Target, general stress protein from Bacteroidota: MNWLPIESLADLNKAVEDSNMEETKAVLIFKHSTRCAISSTAKFRLESFWENDENFPTYYLDLIKFRELSNKIANDFNVRHESPQALVIKGGKCIYHSSHLSISVKNIFALVKN

Starting antibody Fv, numbered sequentially along each chain: VH: EVQLVESGGGLVQPKGSLKLSCAASGFTFKYYLMNWVRQAPGKGLEWVARIGTKSNKYVTYYADSVKDRFTISRDDSQSMLYLQMNNLKTEDTAMYYCVRGNSRYWGQGTSVTVSS VL: DIQMTQSPASLSASVGETVTITCRASGNINFNLAWFQQKQGKSPQLLVYNAAELGDGVPSRFSGSGSGTQYSLKINSLQPEDFGSYYCQHLNFLLSTFGGGTKLEIK

Predicted complex (target, then binder):
């Protein structure tokens, strides 16, 4: 996977802007806890099974380092914060989210194949 | 079409060295974790090593059986995966497979024989 | 490291039968398990990942199940092309380990 960092409001705004582009199928935002084995397992599953597509950008947020941005994502998309958490964004809206070991590449790609 | 083509196998004496290559095509190589897996004649599969992407800072992991003797590396500009094998032992005799991170795509393998 | 114990080591069955292959881990692997088929002289092919998710193009007669330390691959209504060797693999973000394999032979 080509992880694009979310480390600032500008980074988050770019992820939302990408989700509004016509050629963009969707945008993934992955909230990762660098100290948590469940989060590392979920990240590895994403990295292992993701079929990379330039029209499906993948963003990464370090939950430990950027807690305020994580809280902003929860508020802006009206999705309760979880660690780890995957959010799929299209048209500036969260169209799907999953957390912990429920994070599945297959389920994410099912959203965009139709 | 995803293709992984291994090369560089052969006959080598114990304590010798050999470098395996894997040429990748049909996908954006630089975005994928890569592995080496081996299979001794008539035996099961054994994972050997993994290398991450640039965004993983090219982190490497090794099986205990090859640690400190084998080095996995990659050249993203040429879409190449490598395995440098040093201080080879007879138990390293195997078919060596290049494997893309999700283990969905395997090469055809290259044969390494370590014998006196 | 996690050790994977696969059983049986060999199995004979007829076309149309249903078989089950089992893999046991030395510790909890939290569904981080894949199943592979290998035909004689060929590279392995992915069947199942994350314990129960079917690989692309894999027939629905294959299914994976299990949790914790114990996992199974079930093959319903065996076909002639299903005979070969089967391996489980534990995958995590650090290391990987294969089971010893199961040779599935025609009866």
């Amino acid at each position: 996977m080509n992880w694009l960092p979310i480390e600032s409001l500008a980074d988050l705004n770019k992820a939302v802007e990408d989700s509004n582009m016509e050629e963009t199928k969707a945008v993934l935002i992955f909230k990762h806890s660098t100290r948590c084995a469940i989060s590392s397992t979920a990240k590895f599953r994403l990295e292992s099974f993701w079929e990379n597509d330039e029209n499906f950008p993948t963003y990464y947020l370090d939950l430990i380092k950027f807690r305020e941005l994580s809280n902003k994502i929860a508020n802006d998309f009206n999705v309760r914060h979880e660690s780890p958490q995957a959010l799929v964004i299209k048209g500036g809206k969260c169209i799907y989210h999953s957390s912990h070991l429920s994070i599945s590449v297959k389920n994410i790609f099912a959203l965009v194949k139709n | 079409e995803v293709q992984l083509v291994e090369s560089g196998g052969g006959l080598v004496q114990p304590k010798g060295s050999l470098k395996l290559s894997c040429a990748a095509s049909g996908f954006t190589f630089k975005y994928y974790l890569m592995n080496w897996v081996r299979q001794a004649p008539g035996k099961g599969l054994e994972w050997v090593a993994r290398i991450g992407t640039k965004s993983n800072k090219y982190v490497t992991y090794y099986a205990d059986s090859v640690k400190d003797r084998f080095t996995i590396s990659r050249d993203d500009s040429q879409s190449m995966l490598y395995l440098q094998m040093n201080n080879l032992k007879t138990e390293d005799t195997a078919m060596y497979y290049c494997v893309r991170g999700n283990s969905r795509y395997w090469g055809q393998g290259t044969s390494v024989t370590v014998s006196s | 490291d996690i050790q994977m114990t696969q059983s049986p080591a060999s199995l004979s069955a007829s076309v149309g039968e249903t078989v089950t292959i089992t893999c046991r881990a030395s510790g909890n692997i939290n569904f981080n398990l894949a199943w592979f088929q290998q035909k004689q002289g060929k590279s392995p092919q992915l069947l199942v990942y994350n314990a129960a998710e079917l690989g692309d193009g894999v027939p629905s007669r294959f299914s994976g199940s299990g949790s914790g330390t114990q996992y199974s691959l079930k093959i319903n209504s065996l076909q002639p092309e299903d005979f070969g060797s089967y391996y489980c693999q534990h995958l995590n973000f650090l290391l990987s380990t294969f089971g010893g394999g199961t040779k599935l032979e025609i009866k």

All structures and binding outcomes here are computed predictions, with no measurements behind them.

## Candidate 1

The edits are VH S55->F/VL E53->D. VH S55 hydrogen-bonds to the target's M1 backbone and rests against W3, while VL E53 grazes target S104 and K106. Predicted binding improves greatly, and this candidate becomes the parent.

VH F55 lies against target W3 and Y60, and VL D53 hydrogen-bonds to target S104 and contacts K106. Aromatic packing and a better-placed carboxylate may both help, but their shares cannot be separated.

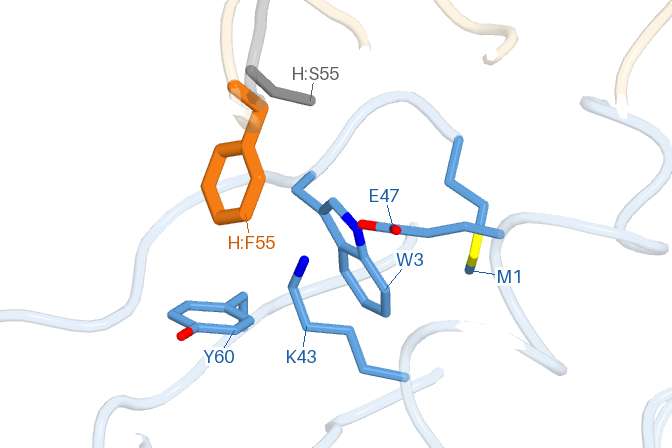
VH S55->F near target M1, W3 and Y60, with the old side chain gray, the new one orange and target residues blue. In every panel, a dashed line is a polar contact in that particular model; only those that persist from model to model count as bonds in the text.

## Candidate 2

In VH Y31->S/Y32->N, the first tyrosine contacts target M1, N2 and N52, and the second hydrogen-bonds to the N52 backbone. With these edits, modelled binding gets much worse.

No reliable pose emerges. Small polar side chains probably cannot replace the rings' packing, though either edit could be responsible.

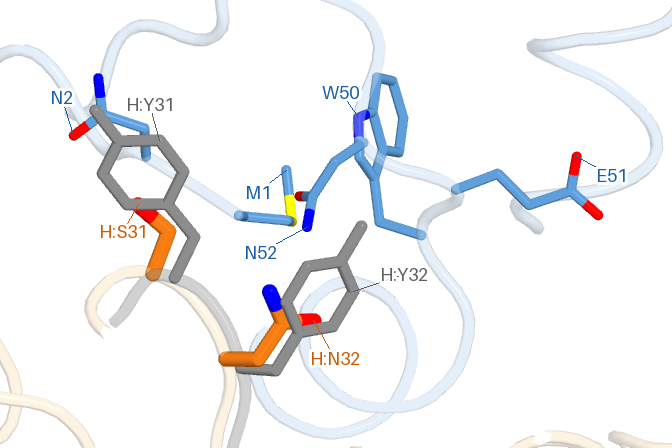
VH Y31->S/Y32->N beside target M1, N2 and N52.

## Candidate 3

VH N56->E replaces an amide that hydrogen-bonds to target E47. The edit is a large loss for predicted binding.

The complex cannot be modelled with confidence. A longer, negatively charged side chain would likely repel target E47 and cannot donate the original hydrogen bond.

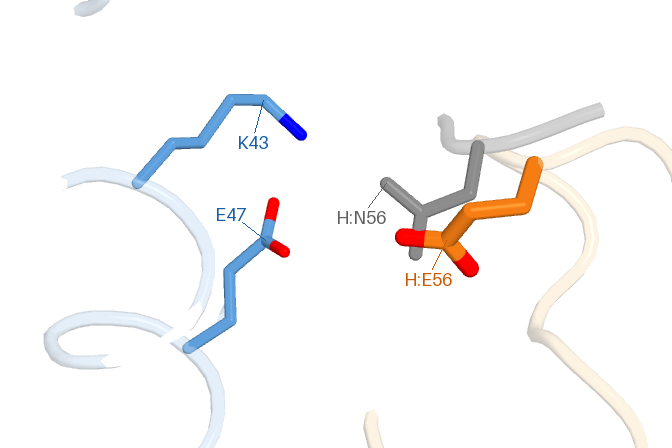
VH N56->E with target K43 and E47.

## Candidate 4

VL D53->N alters the aspartate that hydrogen-bonds to target S104 and contacts K106. So edited, the binder is expected to bind far less readily.

Its placement on the target becomes uncertain. Since asparagine is nearly the same size, the result suggests that negative charge near target K106 matters.

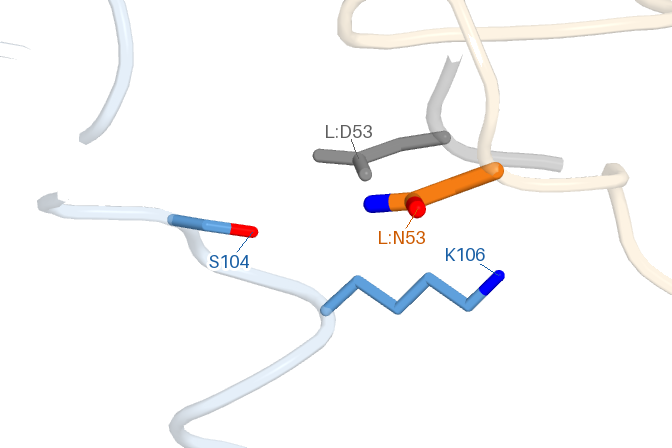
VL D53->N, overlaid on the parent's pose, near target S104 and K106.

## Candidate 5

The edits are VH G101->A/VL N30->L. VH G101 skims target S48, while VL N30 contacts target L101 and hydrogen-bonds through its backbone to target R45. In this binder, the pair boosts predicted binding and is carried forward.

VH A101 now sits against target S48, and VL L30 keeps the asparagine's contacts. The added methyl may fill a small gap, and leucine may better suit the nonpolar target L101; neither effect is isolated.

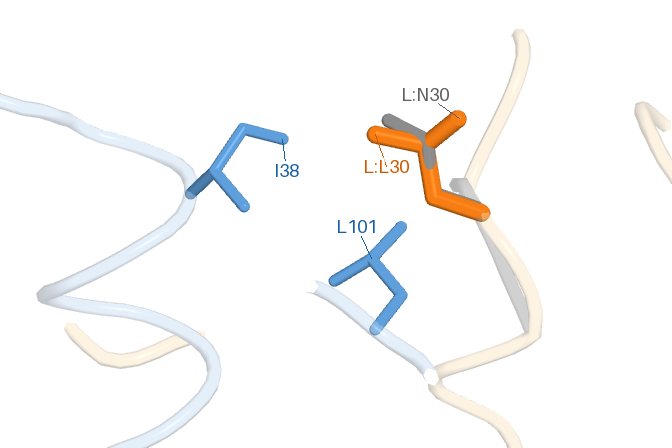
VL N30->L beside target I38 and L101.

## Candidate 6

VH N102->G removes a side chain that hydrogen-bonds to target S48 and lies against S48 and F49. If this edit is made, the binder is predicted to bind better, so it becomes the parent.

Glycine makes only glancing contact there. VH R104 gains a salt bridge to target E51, while VL hydrogen bonds to target S104 and K106 disappear. A smaller, more flexible residue may let CDR-H3 settle into a position that favors the salt bridge.

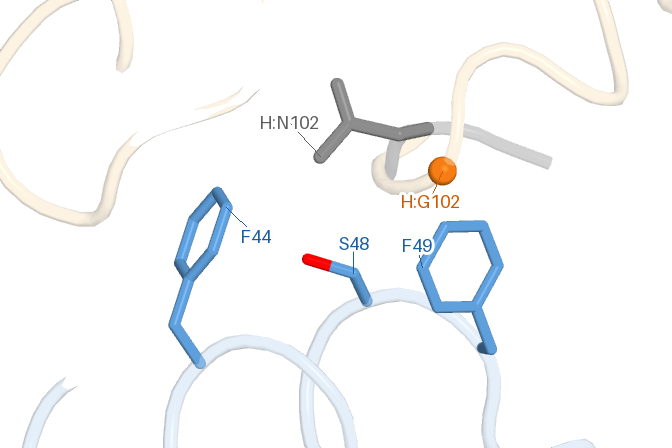
VH N102->G with target F44, S48 and F49.

## Candidate 7

In VH T53->I/VL N92->S, the threonine has no persistent target contact and the asparagine only brushes target F44. Computed binding holds steady, and the parent is kept.

VH I53 grazes target M1 and W3, and VL S92 remains marginal to target F44. Both positions seem too peripheral for these edits to matter.

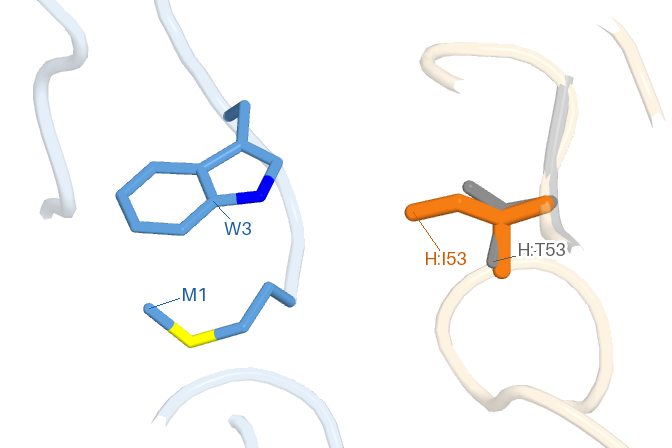
VH T53->I near target M1 and W3.

## Candidate 8

VH L33->M changes a CDR-H1 residue seated against target F44 and E47. Predicted binding stays where it was, and the edit is not adopted.

Methionine keeps the same partners, so it appears to be a comparable hydrophobic filler, although VH Y32 and A101 lose their packing against target N52 and S48, respectively.

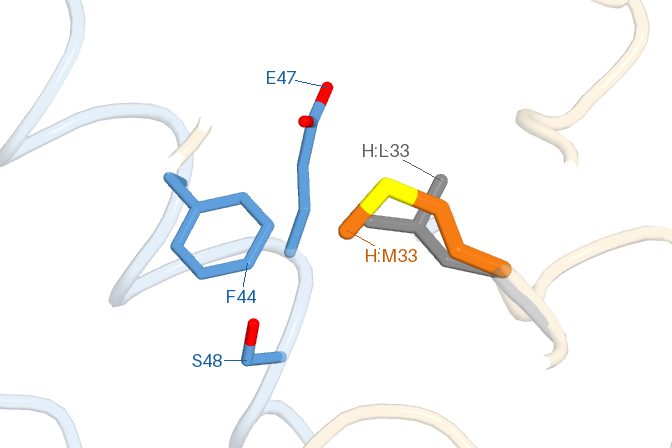
VH L33->M with target F44, E47 and S48.

## Candidate 9

VH N56->Q lengthens the amide that hydrogen-bonds to target E47. This is a loss for modelled binding.

Glutamine retains the bond, so the contacts do not explain the decline. Taken with candidate 3, it suggests that extra length fits poorly here and negative charge adds a further penalty.

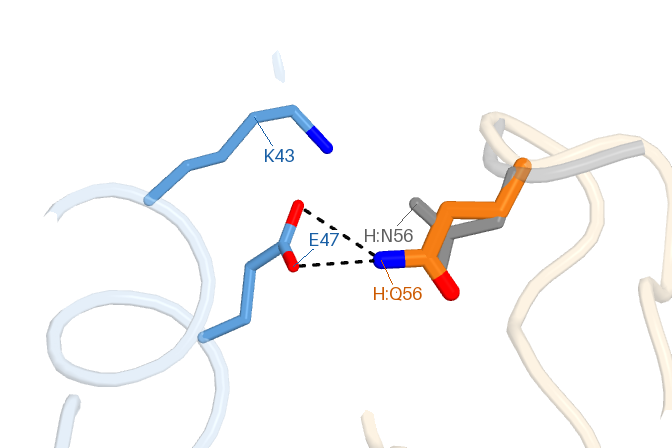
VH N56->Q beside target K43 and E47.

## Candidate 10

The edits are VH A101->L/VL Y49->K. The alanine rests on target S48, and the framework tyrosine on target F49. The resulting binder is expected to bind less readily.

VH L101 only skims target S48. VL K49 still contacts target F49, joined by VL N50 and L91, but the salt bridge from VH R104 to target E51 is lost. Leucine may displace CDR-H3, or lysine may be a poor substitute for an aromatic ring.

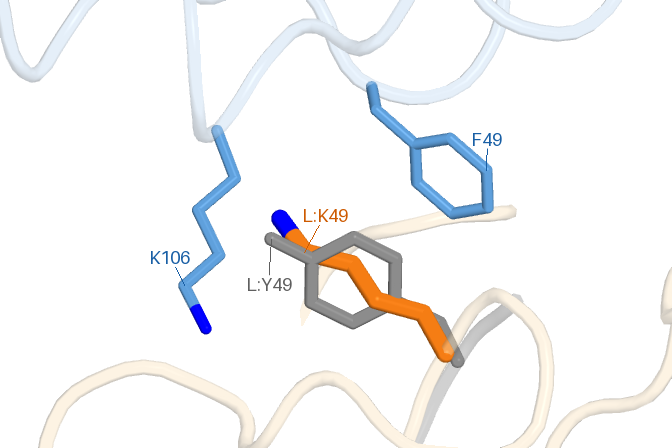
VL Y49->K near target F49 and K106.

## Candidate 11

VH L33->G/VL Y49->L changes the leucine lying against target F44 and E47 and the tyrosine against target F49. In this binder, the pair sharply reduces predicted binding.

No dependable binding geometry is found. Glycine plausibly leaves a cavity that leucine or methionine fills, and losing the tyrosine ring may also contribute.

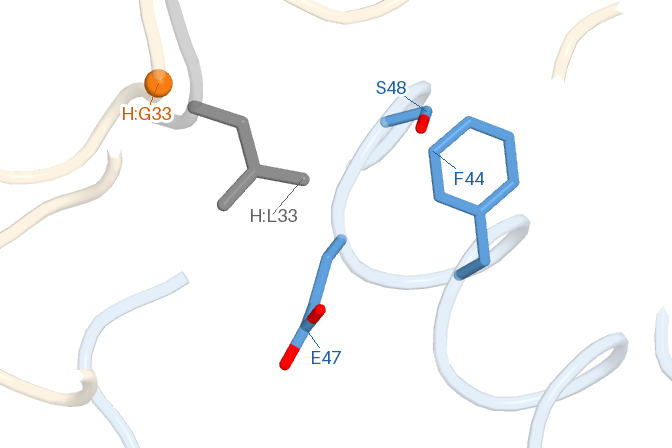
VH L33->G with target F44, E47 and S48.

## Candidate 12

In VL N32->S/F93->L, the asparagine hydrogen-bonds to target R45 and the phenylalanine spans target A37, S40 and F44. With both edits made, the binder is predicted to bind about equally well, and the parent stands.

VL S32 preserves the hydrogen bond, while VL L93 retains only target F44. New packing of VL L91 against target F44 and F49 may compensate.

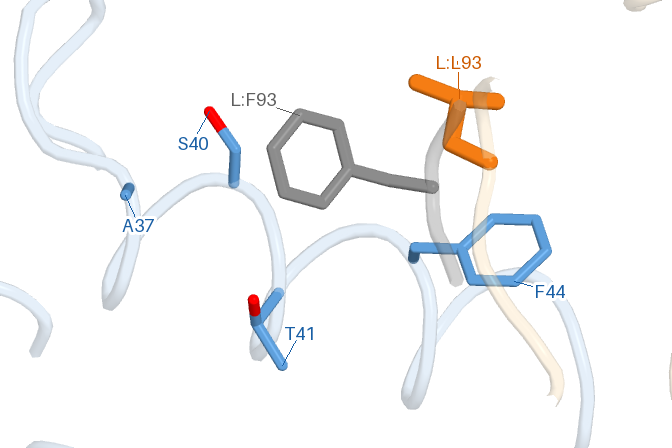
VL F93->L beside target A37, S40, T41 and F44.

## Candidate 13

The edits are VH R50->G/G102->F. The arginine lies against target F44, and the glycine lightly touches target S48 and F49. Computed binding deteriorates severely.

VH G50 has no stable target contact, and VH F102 now meets target F44. Losing the arginine's packing, crowding CDR-H3, or both could outweigh that new contact.

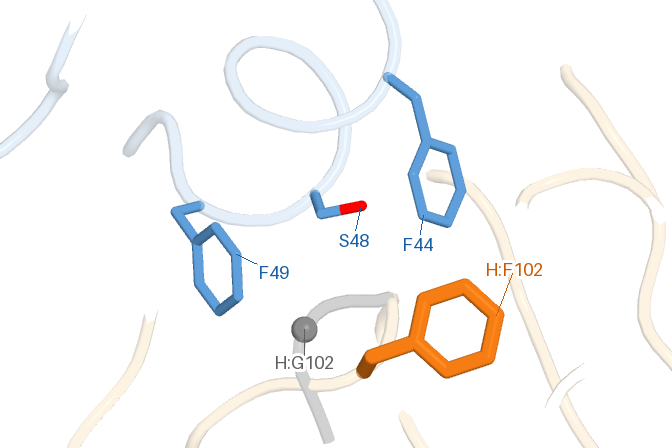
VH G102->F with target F44, S48 and F49.

## Candidate 14

VH Y31->F/R50->V alters the tyrosine that contacts target M1, N2 and N52 and the arginine beside target F44. Here, predicted binding gets much worse.

VH F31 keeps its packing and its backbone bond to target M1 but loses the hydrogen bond to target N2. Neither VH V50 nor L33 packs against target F44, and VH Y32 lets go of target N52. Arginine removal is shared with candidate 13, making it a likely cause, though it is not tested alone.

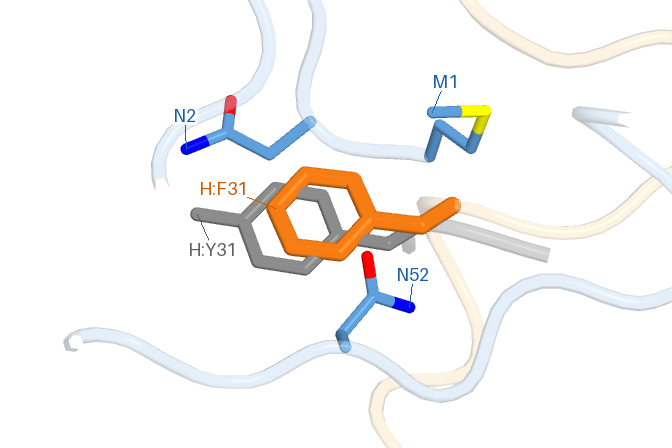
VH Y31->F near target M1, N2 and N52.

## Candidate 15

VL N92->S, on its own, shortens a CDR-L3 residue that brushes target F44. The edit is predicted to be binding-neutral and is not kept.

Serine makes similarly faint contact, which suggests that candidate 7 combines two neutral edits rather than opposing ones.

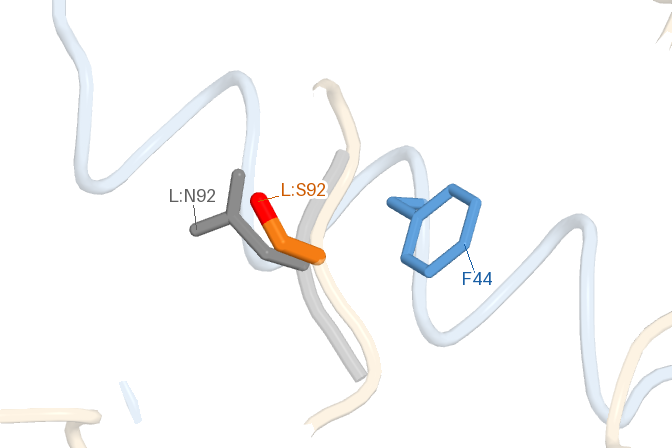
VL N92->S beside target F44.

## Final design and target preferences

The best design is candidate 6, which carries VH S55->F/G101->A/N102->G and VL N30->L/E53->D and is predicted to bind far better than the starting Fv.

Final sequence: VH: EVQLVESGGGLVQPKGSLKLSCAASGFTFKYYLMNWVRQAPGKGLEWVARIGTKFNKYVTYYADSVKDRFTISRDDSQSMLYLQMNNLKTEDTAMYYCVRAGSRYWGQGTSVTVSS VL: DIQMTQSPASLSASVGETVTITCRASGNILFNLAWFQQKQGKSPQLLVYNAADLGDGVPSRFSGSGSGTQYSLKINSLQPEDFGSYYCQHLNFLLSTFGGGTKLEIK

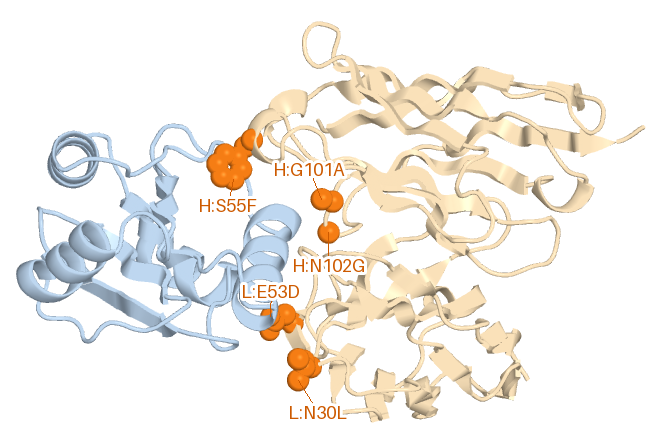
The final complex, with the target pale blue, the binder pale orange and side chains that differ from the start as orange spheres.

The predictions favor a binder that covers the target's helical F44 and F49, using a hydrophobic leucine or methionine at VH 33, arginine at VH 50, tyrosine at VL 49 and phenylalanine or leucine at VL 93. Around the target's N terminus, they favor aromatics: tyrosines at VH 31 and 32, and phenylalanine at VH 55 against target W3 and Y60. Most of these preferences rest on paired edits, as does that for VL L30 against target L101.

The favored polar partners are a short amide at VH 56 for target E47, aspartate at VL 53 near target K106, and asparagine or serine at VL 32 for target R45. Small residues at VH 101 and 102 suit the approach to target S48, with VH R100 and R104 forming salt bridges to target E51.

The predictions argue against lengthening VH 56 or making it acidic, and against neutralizing VL 53. Less directly, they disfavor adding bulk at VH 101 or 102, shrinking VH 31, 32, 33 or 50 substantially, and removing the ring at VL 49.